Student: The target is chorismate mutase from Thermanaerothrix: MSLIAIRGAITCDENSTAAILDATRQLMSALIDKNHLDPNHVISIIFSATPDLNAAYPAQAVRQMGWSQVPMLCLQEMYVTESLPRCLRVLIHYEATSPLSPCHVYLGDAQSLRPDWAHMNK

The starting binder is a nanobody, numbered sequentially along its chain: QVQLVETGGGLVQAGGSLRLSCATSGFSIRLLAMGWYRQAPGKERELVASIDFFGEINYADSVKGRFTISRDNAKNTISLEMNSLKPDDTAVYYCNIIEATGSSYDNWGQGTQVTVSS

Here is the predicted structure of the unmutated complex.
């Protein structure tokens, strides 16, 4: 058993309930697929949204996937001038049954947040 | 436009079988937990079967062992195979996402009538 943290981010096209929830489901699906996540081994999920996204809680999207038992917190992301707008970020704490190299996921314009050397797998 | 169209209902004798189908359009079900609900006259709508993103299935105690929910993400449909039907199963059957209330999915189809004669 080892504890790992997995990160992700995605941008939304607009500040609407549908856009926020759809973007969150896409990001979570990608994180689940890339890391082969077992929902029973997820300890917690922490979301943040930039201030220009306030139409919905990202956690509702996780419940709509059927993942209602995981502890979640939704935060407002710290405001920074000229930073990436309409951005949802997620941090997952996960209990891996074997050593796991986390696969962090960056979608949409959030790809600019991705560390370059992390994709080289050296 | 989000649409949910239930089909496959009908009149059947007790002990018979029916297969319900739910065609969805205007959204993809792939990332969503989906459920079958039923509403008998004078009663509240109740969830009878659900299937989530991970493939986990849950049934109401009253239908467990007799009903089977399945999904086909490629066809954007969910199905409910109902066996050993009882008169108490008589209701209008609906499909929807789980946790639809307060979201863009807070919208119900016309449902499909299931009538089980004794």
């Amino acid at each position: 058993m080892s504890l790992i943290a997995i990160r992700g981010a995605i941008t939304c096209d607009e500040n609407s309930t549908a856009a926020i929830l759809d973007a969150t489901r896409q990001l979570m699906s990608a994180l689940i697929d890339k890391n082969h996540l077992d929902p029973n081994h997820v300890i917690s999920i922490i979301f943040s949204a930039t201030p220009d996204l306030n139409a919905a809680y990202p956690a509702q999207a996780v419940r709509q996937m059927g993942w209602s038992q995981v502890p979640m917190l939704c935060l407002q992301e710290m405001y920074v001038t000229e930073s990436l707008p309409r951005c949802l970020r997620v941090l997952i704490h996960y209990e891996a049954t074997s050593p796991l190299s986390p696969c962090h996921v960056y979608l949409g314009d959030a790809q600019s947040l991705r560390p370059d050397w992390a994709h080289m797998n050296k | 436009q989000v649409q949910l169209v239930e089909t496959g209902g009908g009149l059947v004798q007790a002990g018979g079988s029916l297969r319900l189908s739910c065609a969805t359009s205007g959204f993809s079900i792939r990332l969503l937990a989906m459920g079958w609900y039923r509403q008998a006259p004078g009663k509240e709508r109740e969830l009878v079967a659900s299937i989530d993103f991970f493939g986990e299935i849950n049934y109401a105690d009253s239908v467990k062992g007799r009903f089977t929910i399945s999904r086909d993400n490629a066809k954007n449909t969910i199905s409910l195979e109902m066996n050993s039907l009882k008169p108490d199963d008589t209701a209008v059957y609906y499909c929807n996402i789980i946790e639809a209330t307060g979201s863009s999915y807070d919208n119900w189809g016309q449902g499909t009538q299931v009538t089980v004669s004794s």

Where do they meet?

Tutor: On a mostly helical target surface that includes R25, S29, I32, D33 and the stretch from Q60 to W67. All three nanobody CDRs take part. Every structure and outcome here reflects a prediction of the interface, not a laboratory measurement.

Student: The first candidate is L32F, in CDR1. The leucine rests against target R25 and Q64.

Tutor: The modelled interface deteriorates, and no reliable pose emerges. The ring may be hard to accommodate in this setting.

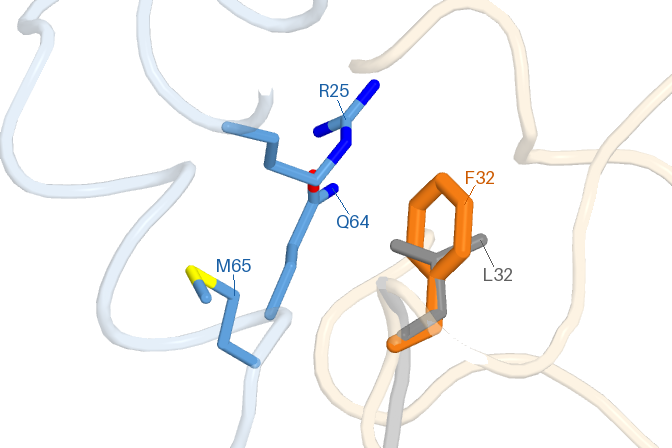
L32F near target R25, Q64 and M65, with the old side chain gray, the new one orange and target residues blue. These views use one predicted model apiece and draw its polar contacts as dashes; the text follows the consensus of the predictions, so the two can differ.

Student: What about L31Q/D52L? L31 in CDR1 contacts target R25 and S29, and D52 in CDR2 lies against target G66.

Tutor: Predicted binding is sharply reduced, with the placement uncertain. One site turns polar and the other nonpolar, and either could be responsible.

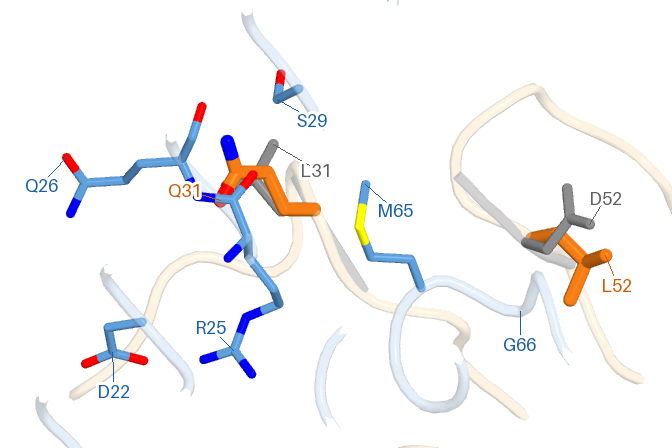
L31Q/D52L laid onto the earlier pose, near target R25, S29 and G66.

Student: And D52L alone, at that G66 contact?

Tutor: Predicted binding is reduced, though less severely, again without a dependable pose. Glycine offers mainly backbone, which may suit a polar neighbor better than leucine.

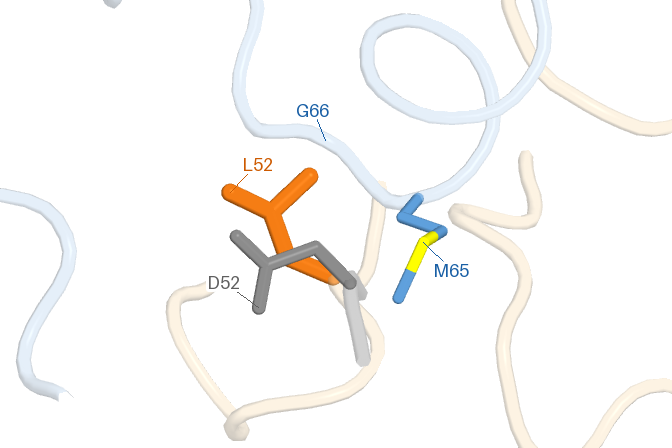
D52L beside target M65 and G66.

Student: L32M/D52A changes the residues facing target R25, Q64 and G66.

Tutor: The modelled interface deteriorates greatly, leaving no trustworthy contacts. Methionine is more flexible than leucine and alanine loses the polar group, but their effects can't be separated.

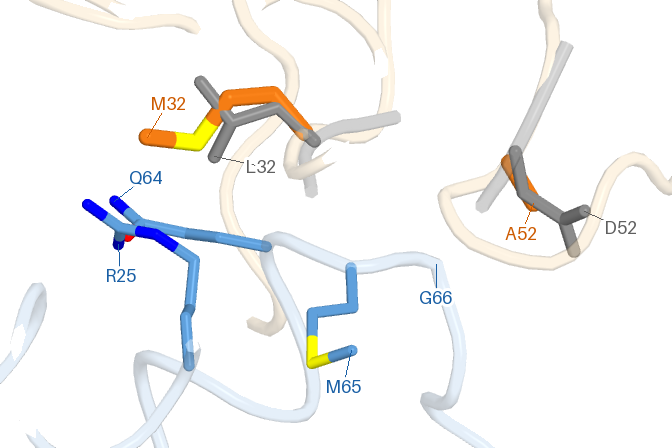
L32M/D52A laid onto the earlier pose, near target R25, Q64 and G66.

Student: Next is S104E in CDR3, where serine only grazes target A18.

Tutor: The modelled interface improves, making this the incumbent. Glutamate packs against A18, and binder E99 and T101 gain backbone hydrogen bonds to target Q60. The longer side chain may help seat the loop.

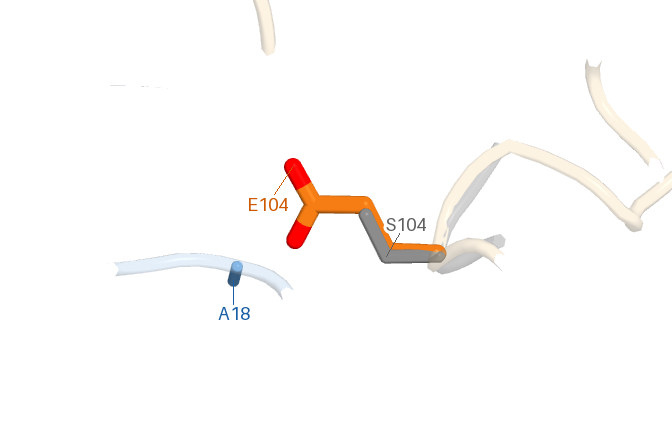
S104E beside target A18.

Student: How about L32R/E99Q? L32 contacts target R25 and Q64. E99, in CDR3, forms a salt bridge with target R63 and backbone hydrogen bonds to Q60 and Q64.

Tutor: Predicted binding is greatly reduced, and the pose is unresolved. Plausibly, arginine repels R25, or neutral glutamine gives up a useful salt bridge, or both.

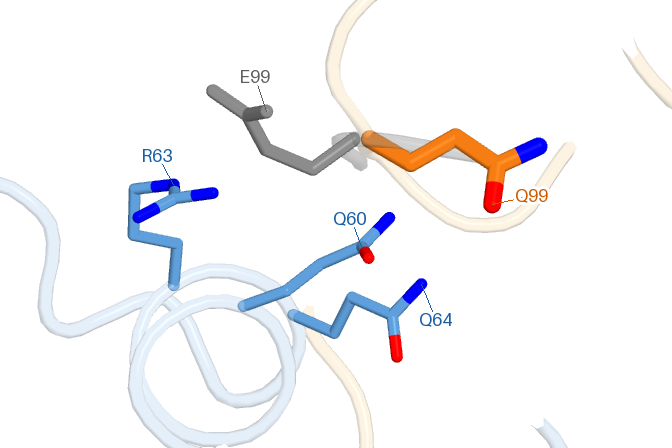
E99Q laid onto the earlier pose, near target Q60, R63 and Q64.

Student: L32Y/T101D alters that same R25 and Q64 contact, plus the CDR3 residue with a backbone hydrogen bond to target Q60.

Tutor: The modelled interface deteriorates badly, with no credible placement. Extra bulk at 32 or another negative charge in CDR3 might be at fault.

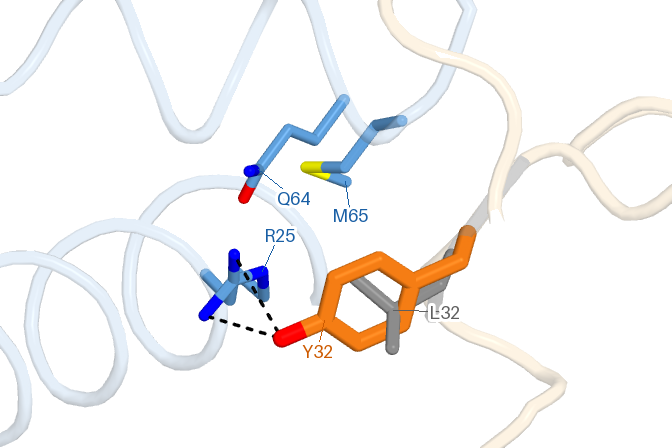
L32Y near target R25, Q64 and M65.

Student: What of S103M/Y105F in CDR3? S103 hydrogen-bonds to target Q64, and Y105 to target R25.

Tutor: Predicted binding is reduced. M103 merely packs against Q64, and F105 makes no lasting contact. Binder I97 loses Q64, while E99 loses its Q60 bond and R63 salt bridge. Removing both hydroxyls may loosen the whole loop.

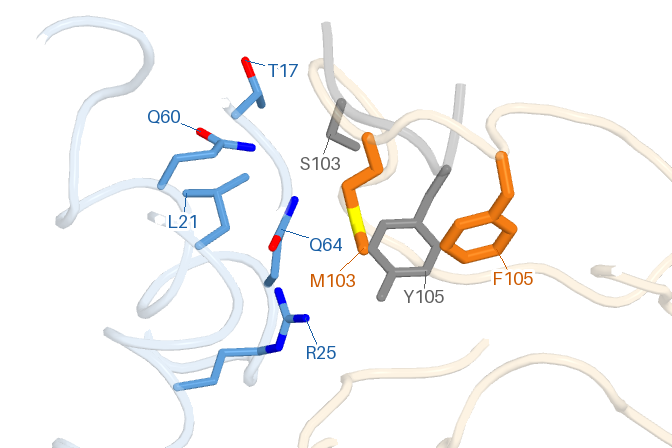
S103M/Y105F near target L21, R25, Q60 and Q64.

Student: Consider A33L/E99Y. Binder A33 in CDR1 bonds backbone to backbone with target Q64, and E99 engages Q60, R63 and Q64.

Tutor: The modelled interface deteriorates markedly, and no clear pose remains. Leucine could crowd the close backbone approach, and tyrosine cannot form the salt bridge.

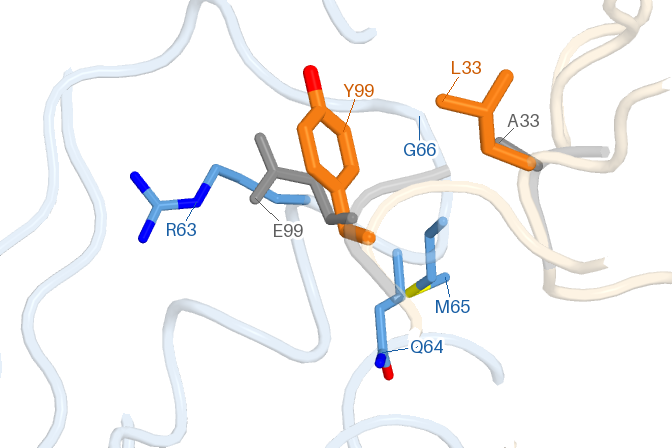
A33L/E99Y near target R63, Q64, M65 and G66.

Student: And Y105T alone, at the hydrogen bond to target R25?

Tutor: Predicted binding is reduced. T105 has no stable contact, and binder S103 loses its bond to Q64. Threonine has a hydroxyl but probably lacks the reach.

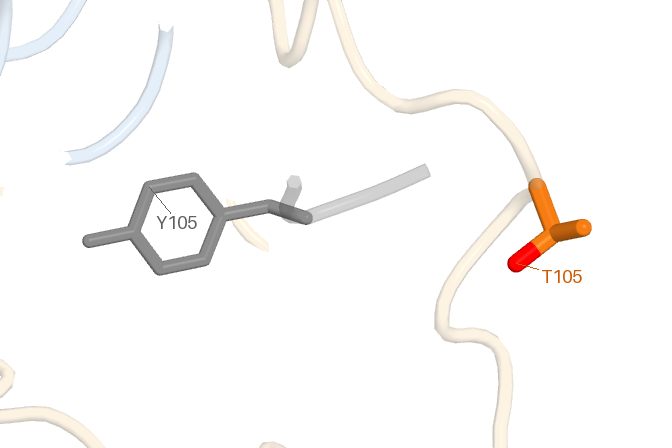
Y105T with the old binder laid onto the new pose, and no target residue close enough to draw.

Student: L31F/Y105W replaces the leucine against target R25 and S29, and the tyrosine bonded to R25.

Tutor: Predicted binding is much reduced, with the docking in doubt. Two larger side chains around R25 may be too crowded.

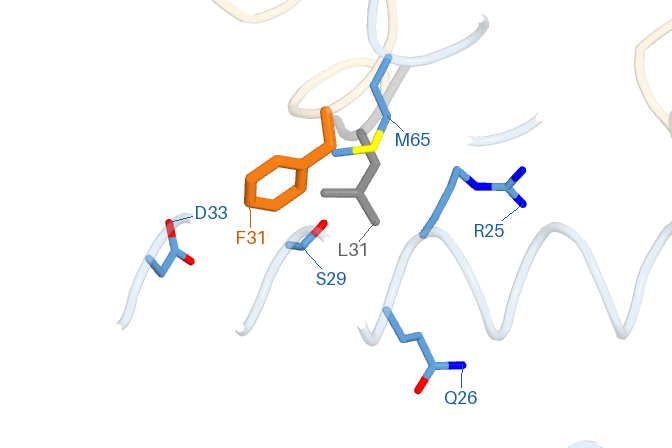
L31F near target R25, Q26, S29 and D33.

Student: What about D52F/G102T? D52 lies against target G66, while G102 in CDR3 brushes target T17 and Q60.

Tutor: The modelled interface deteriorates severely and has no reliable pose. Position 52 again turns nonpolar, though losing glycine's flexibility could also matter.

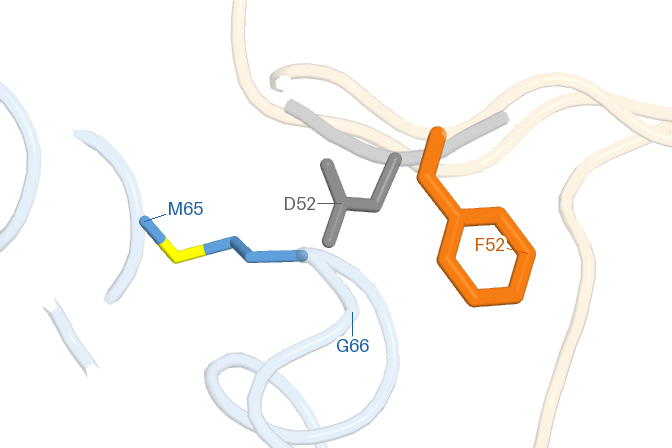
D52F beside target M65 and G66.

Student: Now L32F/D52N, at the leucine against target R25 and Q64 and the aspartate against G66.

Tutor: Predicted binding is improved, and this becomes the incumbent. F32 keeps both contacts, and N52 adds a hydrogen bond to G66's backbone. Binder R30 gains a salt bridge with target D33, and binder F53 reaches target S29. Meanwhile L31 loses its contacts and E99 its Q60 bond.

Asparagine can donate a hydrogen bond where charged aspartate cannot, which may explain the gain. But L32F alone was tested before S104E, and D52N is never tested alone, so the credit belongs to the pair.

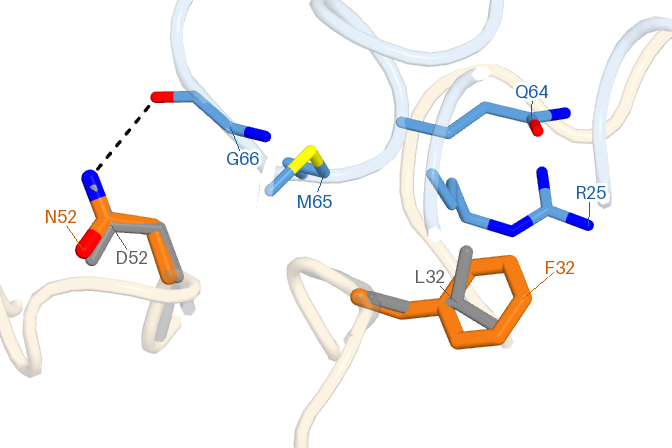
L32F/D52N near target R25, Q64, M65 and G66.

Student: Then F53Y/T101K. F53 in CDR2 contacts target S29, I32 and M65, and bonds backbone to backbone with M65. T101 has its backbone bond to target Q60.

Tutor: The modelled interface improves, so both swaps enter the incumbent. Y53 retains those contacts and adds a hydrogen bond to target D33, while K101 keeps the Q60 bond. The hydroxyl is a likely contributor, though lysine may help too.

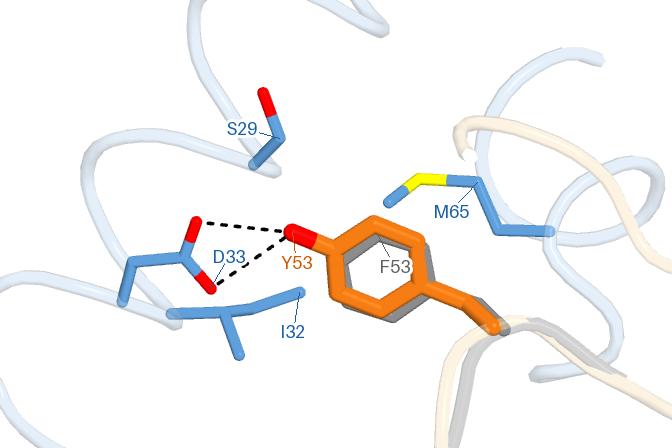
F53Y near target S29, I32, D33 and M65.

Student: How does I29V/Y53F fare? Binder I29 in CDR1 has no regular target contact, and Y53 has that D33 bond alongside its S29, I32 and M65 contacts.

Tutor: Predicted binding is reduced. F53 keeps everything except the D33 bond, and V29 still makes no regular contact. Binder E104 is no longer close to the like-charged target D22, yet the result is poorer. This supports a role for the hydroxyl, without ruling out an effect of valine.

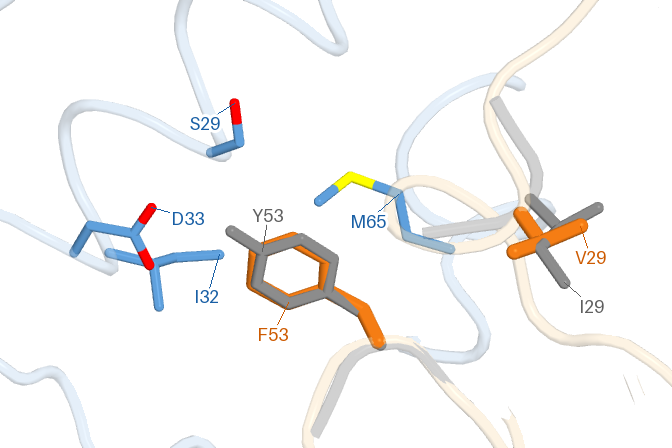
I29V/Y53F near target S29, I32, D33 and M65.

Student: And Y53W, replacing the same tyrosine against target S29, I32, D33 and M65?

Tutor: The modelled interface deteriorates greatly. Tryptophan keeps I32 and M65 and reaches target W67, but loses S29 and D33. Binder L31 regains S29, while N52 loses G66 entirely. The larger ring seems to displace CDR2.

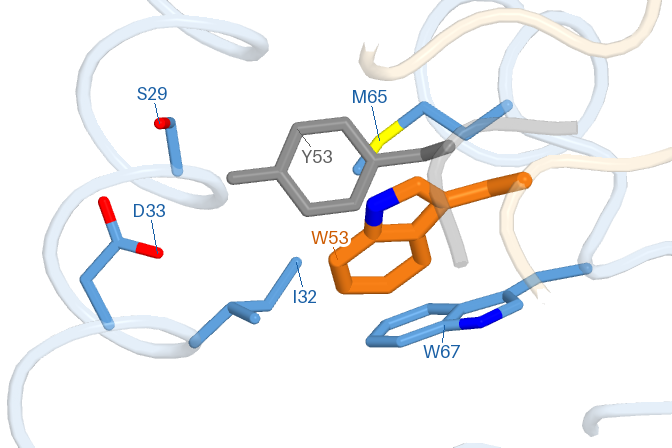
Y53W near target S29, I32, D33, M65 and W67.

Student: Which design comes out best overall?

Tutor: The one carrying L32F/D52N/F53Y/T101K/S104E. Its predicted binding is greatly improved over the start, though the modelled interface is only moderately certain. Its sequence is: QVQLVETGGGLVQAGGSLRLSCATSGFSIRLFAMGWYRQAPGKERELVASINYFGEINYADSVKGRFTISRDNAKNTISLEMNSLKPDDTAVYYCNIIEAKGSEYDNWGQGTQVTVSS

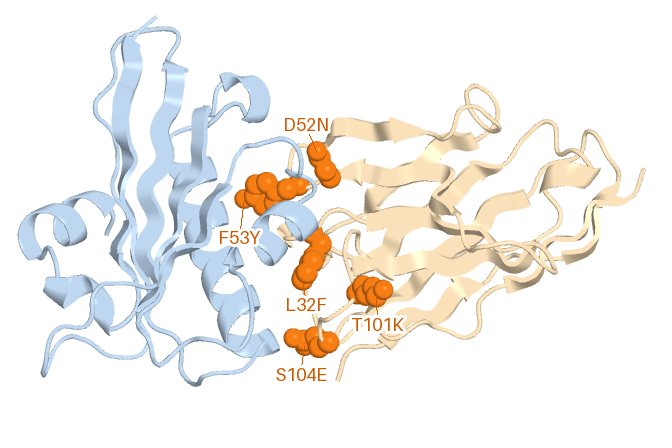
The final complex, with the target pale blue, the binder pale orange and the changed side chains as orange spheres.

Student: So what does this target want from a binder?

Tutor: The predictions favor aromatic packing combined with well-placed polar groups. In CDR2, that means asparagine at 52 for the target's G66 backbone, tyrosine at 53 for its I32, M65 and D33, and phenylalanine at 54 for its I32, P39 and W67.

In CDR1, R30 pairs with target D33, and small A33 meets the backbone of target Q64. F32 covers target R25 and Q64, but is favored only in the design that also has N52 and E104.

In CDR3, the predictions favor acidic E99 against target R63, I97 and the S103 hydroxyl at Q64, a backbone bond from 101 to Q60, and glutamate at 104 against A18, despite nearby D22. Tyrosine at 105 is preferred to threonine, although it is not a steady contact in the final model.

They disfavor nonpolar residues at 52 and tryptophan at 53. Removing E99's charge or enlarging L31 or A33 also looks risky, though that evidence comes only from paired swaps.